Side-chain edits to a minibinder against archaeal Alba

Target, the DNA/RNA-binding protein Alba: MSEERRIIFIGKKPLHAYVRAVVMAMEEGERAIQLVARGATISRAVDVAEVCRRRNGHIAQGLPETVAIEHLECGSEELPTDEGKMRTVSVLKINLTGSGDVPQAEEE

Starting binder, 79 residues: MTKKEFFEEAEKRNLAIAINYVKSGVDDKEIAKHDMVDAFEDLQEETGMEDDEDAIIFNLNAVRIAEELLEKAKEILAQ

Predicted structure:
């Protein structure tokens, strides 16, 4: 990874919460985002990325004019449990880049 | 539970996660950060304090928070 990106971890909340997290980050000037998801939340991460890329829905209209999916990386990670044992989880990382103006105020 | 009590409990749980990572020899702060975000959301579900903006703000700061807690965990375990 040669570019620093703001990381957003995809969890169990509804899709729109994570779309809003991307919007908030990009409104603050963080145009390079990495979504990180594990196991069952991987499909939600793809949904979040596609909502952002397509600017689909009310919340996504706060994004920059263009959001591109630049890279996807999949793998597995070893996680410690509470008892010091290890477990393996699937991981997906999705790089998003925003370009252009943020038209939040003009979307009435 | 008050919002102050919620964040105090979240921090307590996140420090425990950090200690477990250091004890286990896992030197991957991104993995620990993800567990801390998951724990925050789990606590929201447990308590009914499901303010999405709180979870978003925690998520956006999780890199910094995890780095601080992992350093603290290393200090605690080195004593």
């Amino acid at each position: 990874m040669s570019e620093e990106r703001r990381i957003i971890f995809i969890g169990k909340k509804p899709l729109h919460a994570y779309v809003r997290a991307v919007v908030m980050a990009m409104e603050e000037g963080e145009r390079a985002i990495q979504l990180v998801a594990r196991g069952a939340t991987i499909s939600r991460a793809v949904d979040v990325a596609e909502v952002c890329r397509r600017r689909n829905g009310h919340i996504a209209q706060g994004l920059p004019e263009t959001v591109a999916i630049e890279h996807l990386e999949c793998g597995s990670e070893e996680l410690p449990t509470d008892e010091g044992k290890m477990r393996t989880v699937s991981v997906l990382k999705i790089n998003l880049t925003g370009s252009g103006d943020v038209p939040q105020a003009e979307e009435e | 539970m008050t919002k102050k009590e919620f964040f105090e409990e979240a921090e307590k749980r996140n420090l425990a996660i950090a200690i477990n990572y250091v004890k286990s020899g896992v030197d991957d702060k991104e993995i620990a950060k993800h567990d801390m975000v998951d724990a925050f959301e789990d606590l929201q579900e447990e308590t009914g304090m499901e303010d999405d903006e709180d979870a978003i703000i925690f998520n956006l700061n999780a890199v910094r928070i995890a780095e601080e807690l992992l350093e603290k965990a290393k200090e605690i375990l080195a004593q």

The site covered several Alba strands, including Ile7, Phe9 and Arg38, a loop bearing Lys12 and Lys13, and the helix after that loop. The binder laid its second and third helices across this surface, while its first helix met a separate patch around target Pro80. All structures and outcomes here came from computation, with no affinity measured. Each step was compared with the working design, meaning the best one up to that point.

1. Changing histidine 34 to aspartate gave a large predicted loss. From the binder's second helix, His34 had rested against target Phe9, Val36, Ala37 and Arg38 and hydrogen-bonded to Arg38. The variant could not be placed reliably. An acid might seem a natural partner for arginine, but short, charged aspartate probably could not replace the ring's fit against the strands.

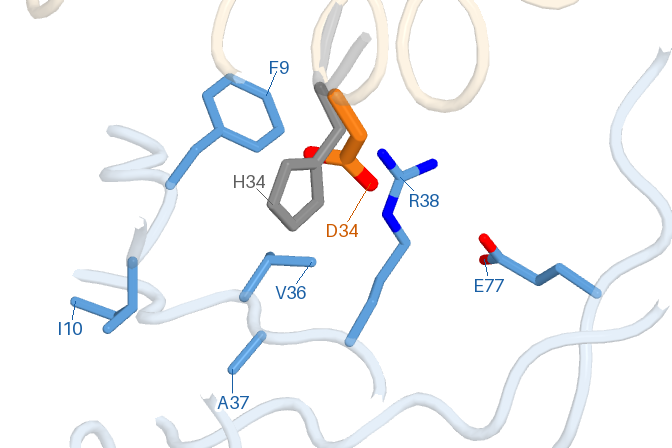
Histidine 34 to aspartate, laid onto the earlier design's pose, with the old side chain gray, the new one orange, and target residues including Phe9, Val36 and Arg38 blue. Here and below, any dashes link polar atoms that lie close in one sampled model; the discussion ignores those that don't recur across predictions.

2. Lysine 33 to phenylalanine, aspartate 35 to leucine and leucine 60 to aspartate together made predicted binding weaker. Binder Lys33 had touched target Phe9, Asp35 had formed a salt bridge with target Arg38, and Leu60, in the third helix, had lain against target Arg6 and Ile8. The new arrangement was uncertain. Losing a charge pair or putting an acid on a nonpolar surface could each have hurt, but this step did not separate the edits.

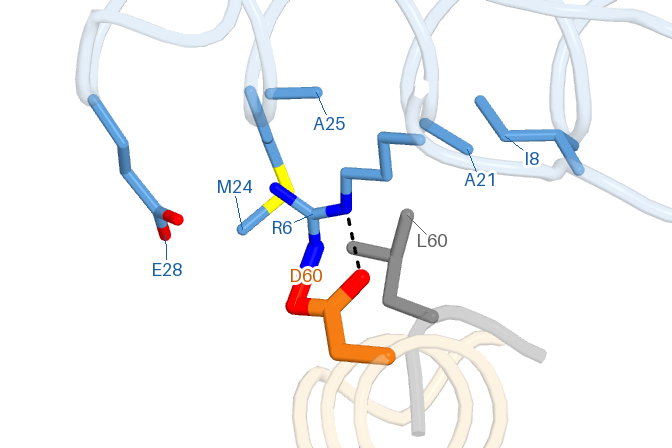
Leucine 60 to aspartate, with target Arg6, Ile8, Ala21 and Met24.

3. Glutamine 44 to tryptophan was computed to be unfavorable. This second-helix glutamine had hydrogen-bonded to target Lys13, and no dependable model of the new complex emerged. Tryptophan has no side-chain oxygen to accept a bond from lysine, which may explain why its extra surface did not pay.

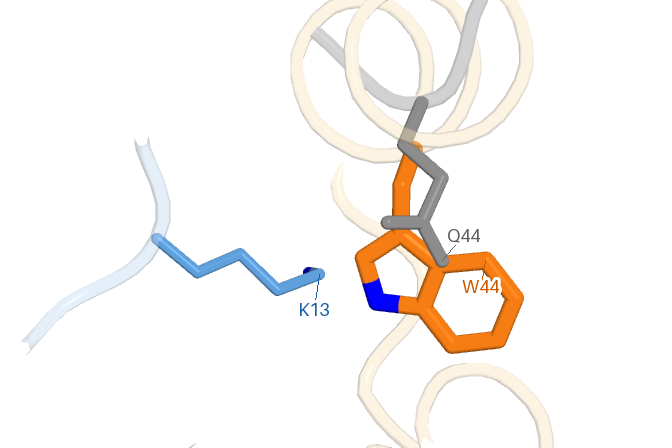
Glutamine 44 to tryptophan beside target Lys13.

4. Combining asparagine 20 to arginine, valine 37 to leucine and leucine 60 to phenylalanine left predicted binding about the same, and none was kept. Binder Arg20 reached target Asp82 for a salt bridge, and Leu37 stayed on target Phe9. Phe60, however, only grazed target Arg6 and gave up the leucine's contact with Ile8. Elsewhere, binder Asp51 replaced Asp52 as a partner for target Lys13, while binder Glu53 and Ala55 lost their contacts. Gains and losses may have cancelled.

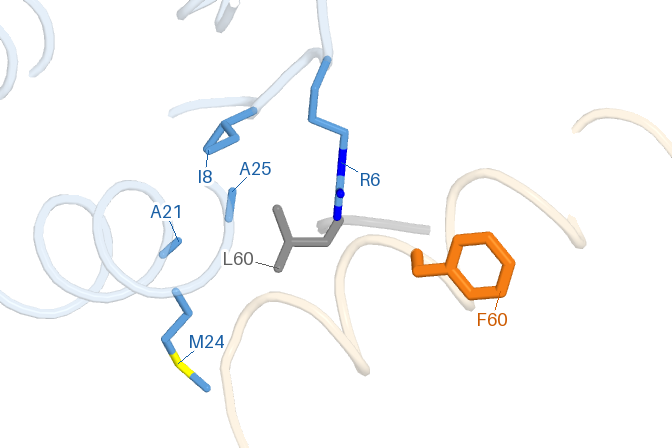
Leucine 60 to phenylalanine, with target Arg6, Ile8 and Met24.

5. With glutamate 41 changed to tryptophan, the design was expected to be a much weaker binder. Glu41, in the second helix, had lain along target Lys13 and hydrogen-bonded to both Tyr18 and the backbone of Lys12. The variant's position was unresolved, but a bulky indole seems unlikely to reproduce bonds that a carboxylate accepted.

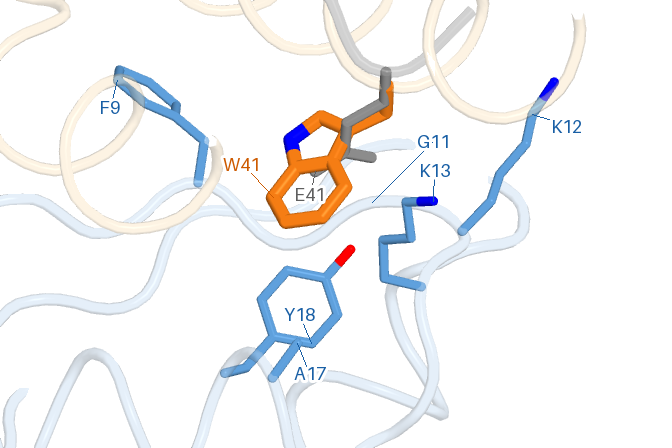
Glutamate 41 to tryptophan among target Gly11, Lys12, Lys13 and Tyr18.

6. Aspartate 35 to leucine, this time alone, was inferior by the score. It removed the second-helix charge that had paired with target Arg38 and left no trustworthy binding geometry. This edit was therefore enough to cause a loss, although that did not show its two companions in step 2 to be harmless.

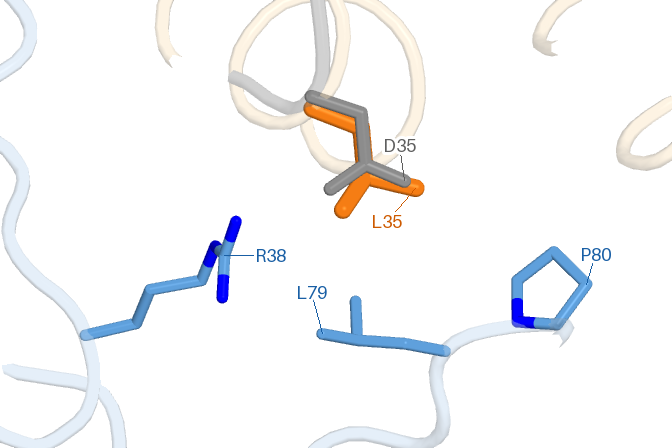
Aspartate 35 to leucine, with target Arg38, Leu79 and Pro80.

7. A predicted loss followed from changing aspartate 35 to tyrosine. Tyrosine can hydrogen-bond and stack against arginine, but it cannot replace the salt bridge to target Arg38, and the model was too uncertain to show any substitute contact. Taken with the leucine result, this suggested that the negative charge was what mattered.

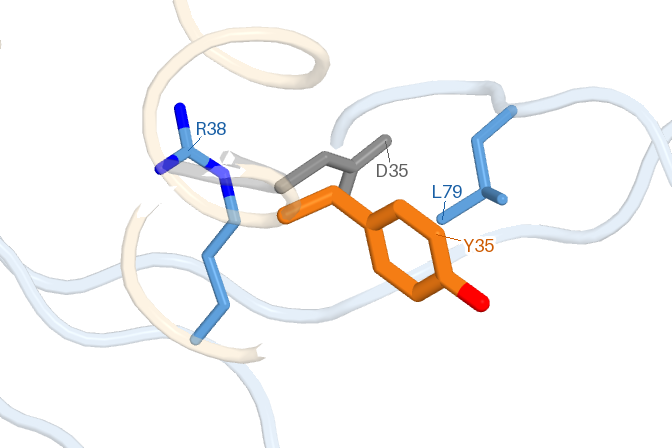
Aspartate 35 to tyrosine near target Arg38 and Leu79.

8. Glutamate 41 to leucine made predicted binding far weaker. Leucine is much nearer to glutamate in size than tryptophan is, yet it too gave no reliable complex. Bulk alone was thus a poor explanation for step 5. Both replacements removed the charge near target Lys13 and the ability to accept bonds from Tyr18 and the Lys12 backbone, the likelier shared cause.

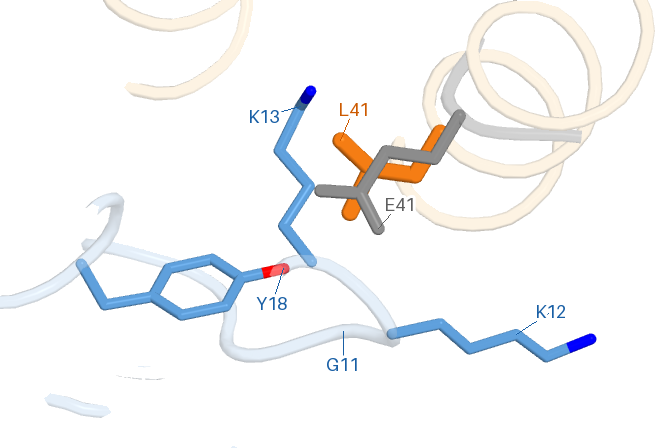
Glutamate 41 to leucine, with target Lys12, Lys13 and Tyr18.

9. Changing valine 37 to lysine was computed to be highly unfavorable. Val37 had sat against target Phe9, one helical turn from binder His34, and the lysine variant had no well-defined placement. Since leucine had kept this contact in step 4, the trouble was plausibly the cost of burying a charge, perhaps worsened by the target's nearby lysines.

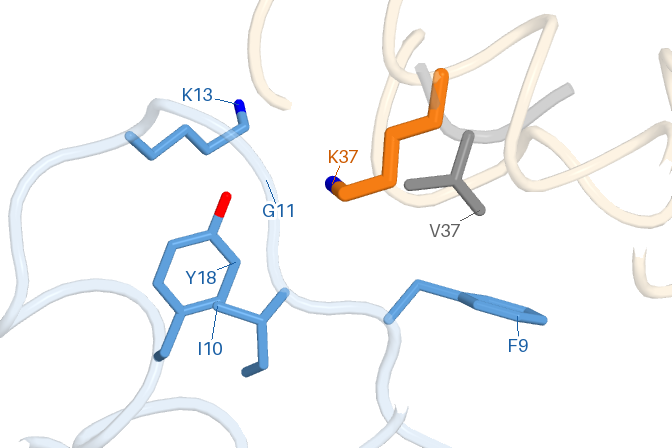
Valine 37 to lysine, with target Phe9, Lys13 and Tyr18.

10. Histidine 34 to tryptophan produced a design expected to bind more weakly, though the drop was smaller than with aspartate. Its contacts could not be read with confidence. An aromatic ring may have preserved some packing around target Phe9 and Val36 while being too large to match histidine's fit and its hydrogen bond to Arg38.

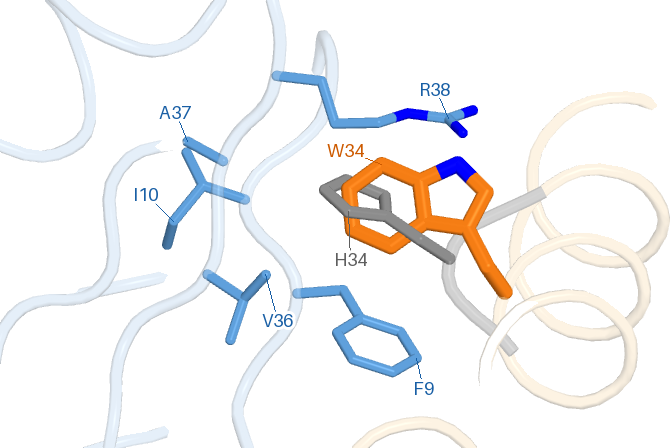
Histidine 34 to tryptophan, with target Phe9, Val36, Ala37 and Arg38.

11. Tyrosine 21 to leucine was far inferior by the score. In the binder's first helix, Tyr21 had leaned on target Pro80, and without it the prediction did not settle on a clear complex. Aromatic faces pack well against proline rings, so being hydrophobic was probably not enough here.

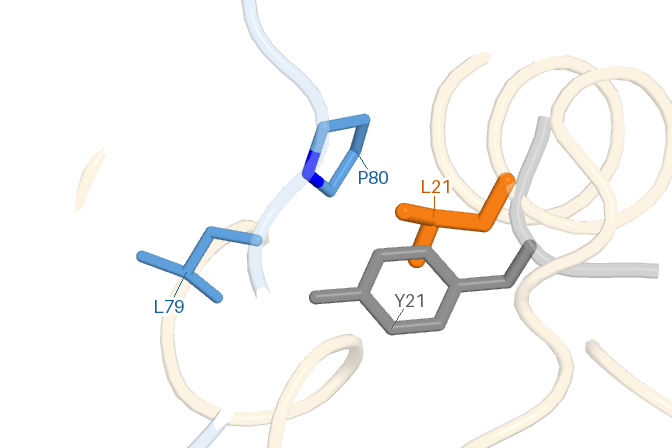
Tyrosine 21 to leucine beside target Leu79 and Pro80.

12. Asparagine 20 to arginine, on its own, brought a predicted gain, and this variant replaced the start as the working design. The first-helix asparagine had hydrogen-bonded to the backbone of target Thr81. Arginine bonded to the Pro80 backbone instead, lay along Pro80 and Thr81, and formed a salt bridge with Asp82. Its reach and charge apparently suited this patch, which implied that one or both of the other edits in step 4 had offset the benefit.

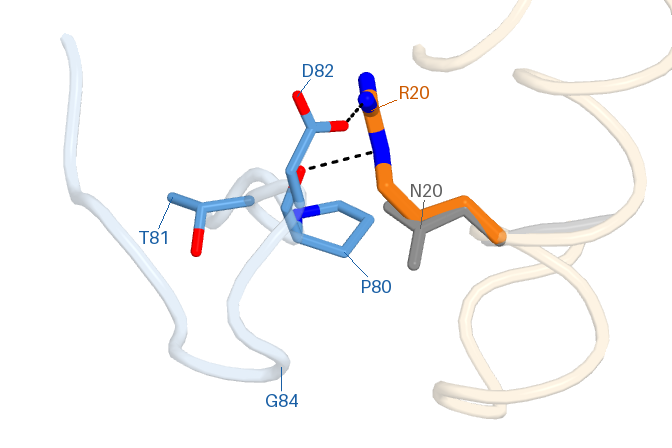
Asparagine 20 to arginine, with target Pro80, Thr81 and Asp82.

13. Isoleucine 31 to methionine made no appreciable difference to the score and was not carried forward. At the start of the second helix, both side chains touched target Glu77 and Leu79. Methionine added packing against Arg38, but the binder's backbone hydrogen bond to that residue disappeared, in what looked like an even trade.

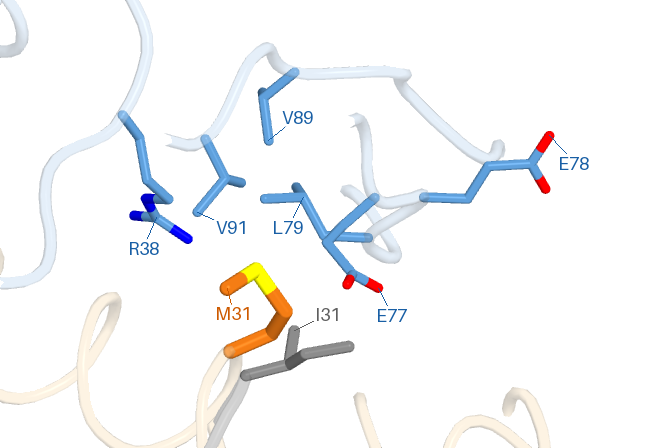
Isoleucine 31 to methionine among target Arg38, Glu77 and Leu79.

14. Aspartate 42 to asparagine, aspartate 52 to glutamate and isoleucine 56 to arginine were jointly computed to be unfavorable. Binder position 42 went from a salt bridge with target Lys12 to a hydrogen bond. In the third helix, position 52 switched its salt bridge from target Lys13 to target Arg20. Arg56 still touched target Ala21 and Met24 but lost isoleucine's packing on target Arg20, and binder Leu60 came away from Ile8. Poorer pairing with the lysine loop and a charge on a nonpolar patch were both plausible causes, neither tested alone.

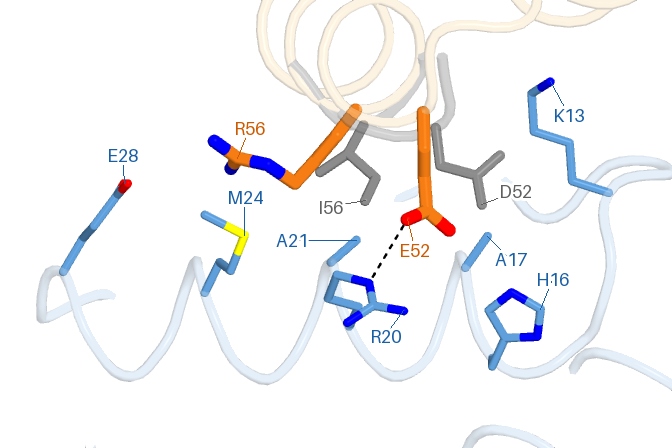
Isoleucine 56 to arginine and aspartate 52 to glutamate, with target Lys13, Arg20, Ala21 and Met24.

15. After serine 24 was changed to alanine, predicted binding was stronger, and the edit joined Arg20 in the working design. Either residue touched target Pro80 from the first helix. Farther away, binder His34 gained a hydrogen bond to the backbone of target Val36, and binder Val63 reached Phe9. Alanine favors helices and offers proline a nonpolar neighbor, either of which could have helped, though the local contacts did not show why.

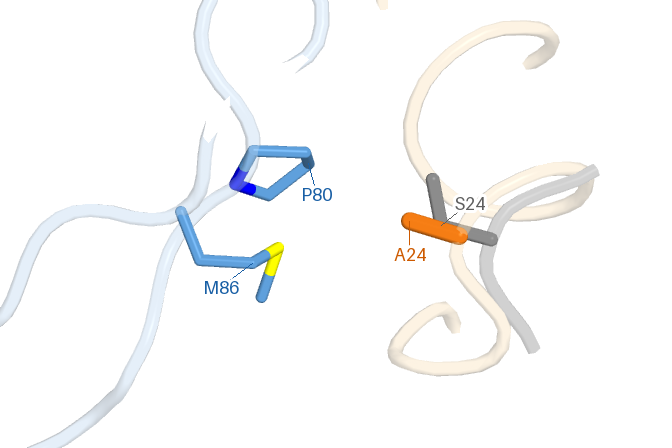
Serine 24 to alanine near target Pro80 and Met86.

16. Isoleucine 31 to valine, lysine 33 to glycine and glutamate 50 to aspartate together gave a large predicted gain, and all three were kept. Binder position 31 exchanged packing on target Arg38, Leu79 and Val89 for contact with Glu77 and a backbone hydrogen bond to Arg38. Gly33 had little of the lysine's contact with target Phe9. In the loop before the third helix, Asp50 bonded through its backbone to target Lys13, which Glu50 had scarcely reached. Binder His34 regained its bond to Arg38 while losing those to the Ile10 and Val36 backbones, and binder Glu30 lost its salt bridge with target Lys93. The shorter side chains may have let the binder seat better, but these mixed changes did not explain the size of the gain, and no single edit could be credited.

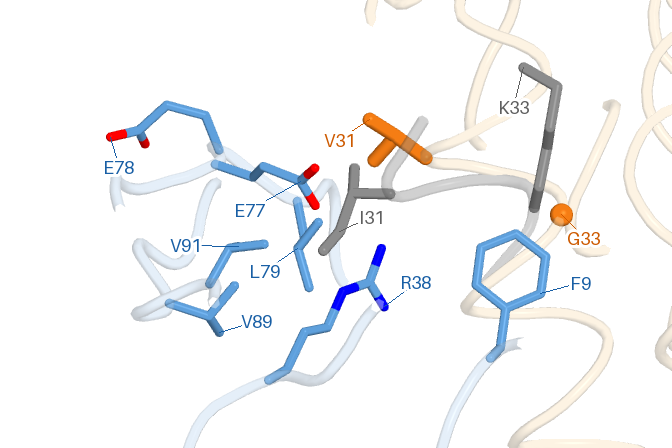
Isoleucine 31 to valine and lysine 33 to glycine, with target Phe9, Arg38, Glu77 and Leu79.

The best design overall came from step 16 and carried Arg20, Ala24, Val31, Gly33 and Asp50. It was expected to be a much stronger binder than the start, and its interface was predicted with confidence.

Final binder: MTKKEFFEEAEKRNLAIAIRYVKAGVDDKEVAGHDMVDAFEDLQEETGMDDDEDAIIFNLNAVRIAEELLEKAKEILAQ

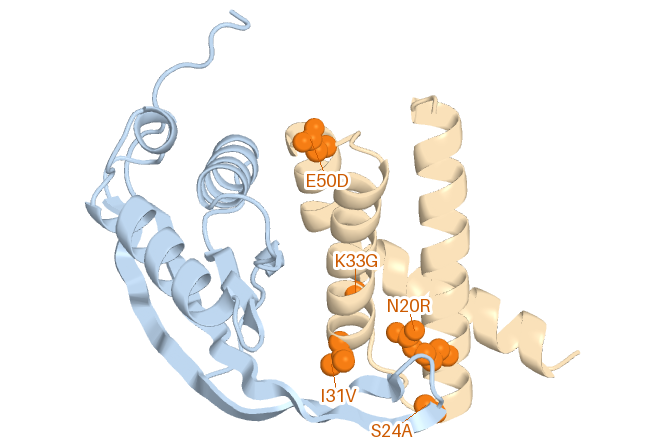
The whole final complex, with Alba pale blue, the binder pale orange and the side chains that differ from the start as orange spheres.

Against Alba, the predictions favored a closely fitted center on target Phe9, bordered by acids facing the target's basic residues. The center called for histidine at binder position 34 and a compact nonpolar residue at 37, with Ile56, Leu60 and Val63 supplying further nonpolar contact from the third helix. Around it, the preferred residues were Asp35 facing target Arg38, Glu41 bonding to Tyr18 and the Lys12 backbone, and Gln44 bonding to Lys13. At the target's Pro80 patch, the models favored an aromatic ring at binder position 21, a small alanine at 24, and an arginine at 20 that could reach Asp82. The smaller residues at 31, 33 and 50 were supported only as a set.

The predictions argued against trading the polar contacts at 35, 41 and 44 for hydrophobic or aromatic bulk, putting lysine at 37, replacing His34 with an acid or a larger ring, and swapping the ring at 21 for leucine. Altering Asp42, Asp52 and Ile56 together was also disfavored, though their separate contributions remained unknown.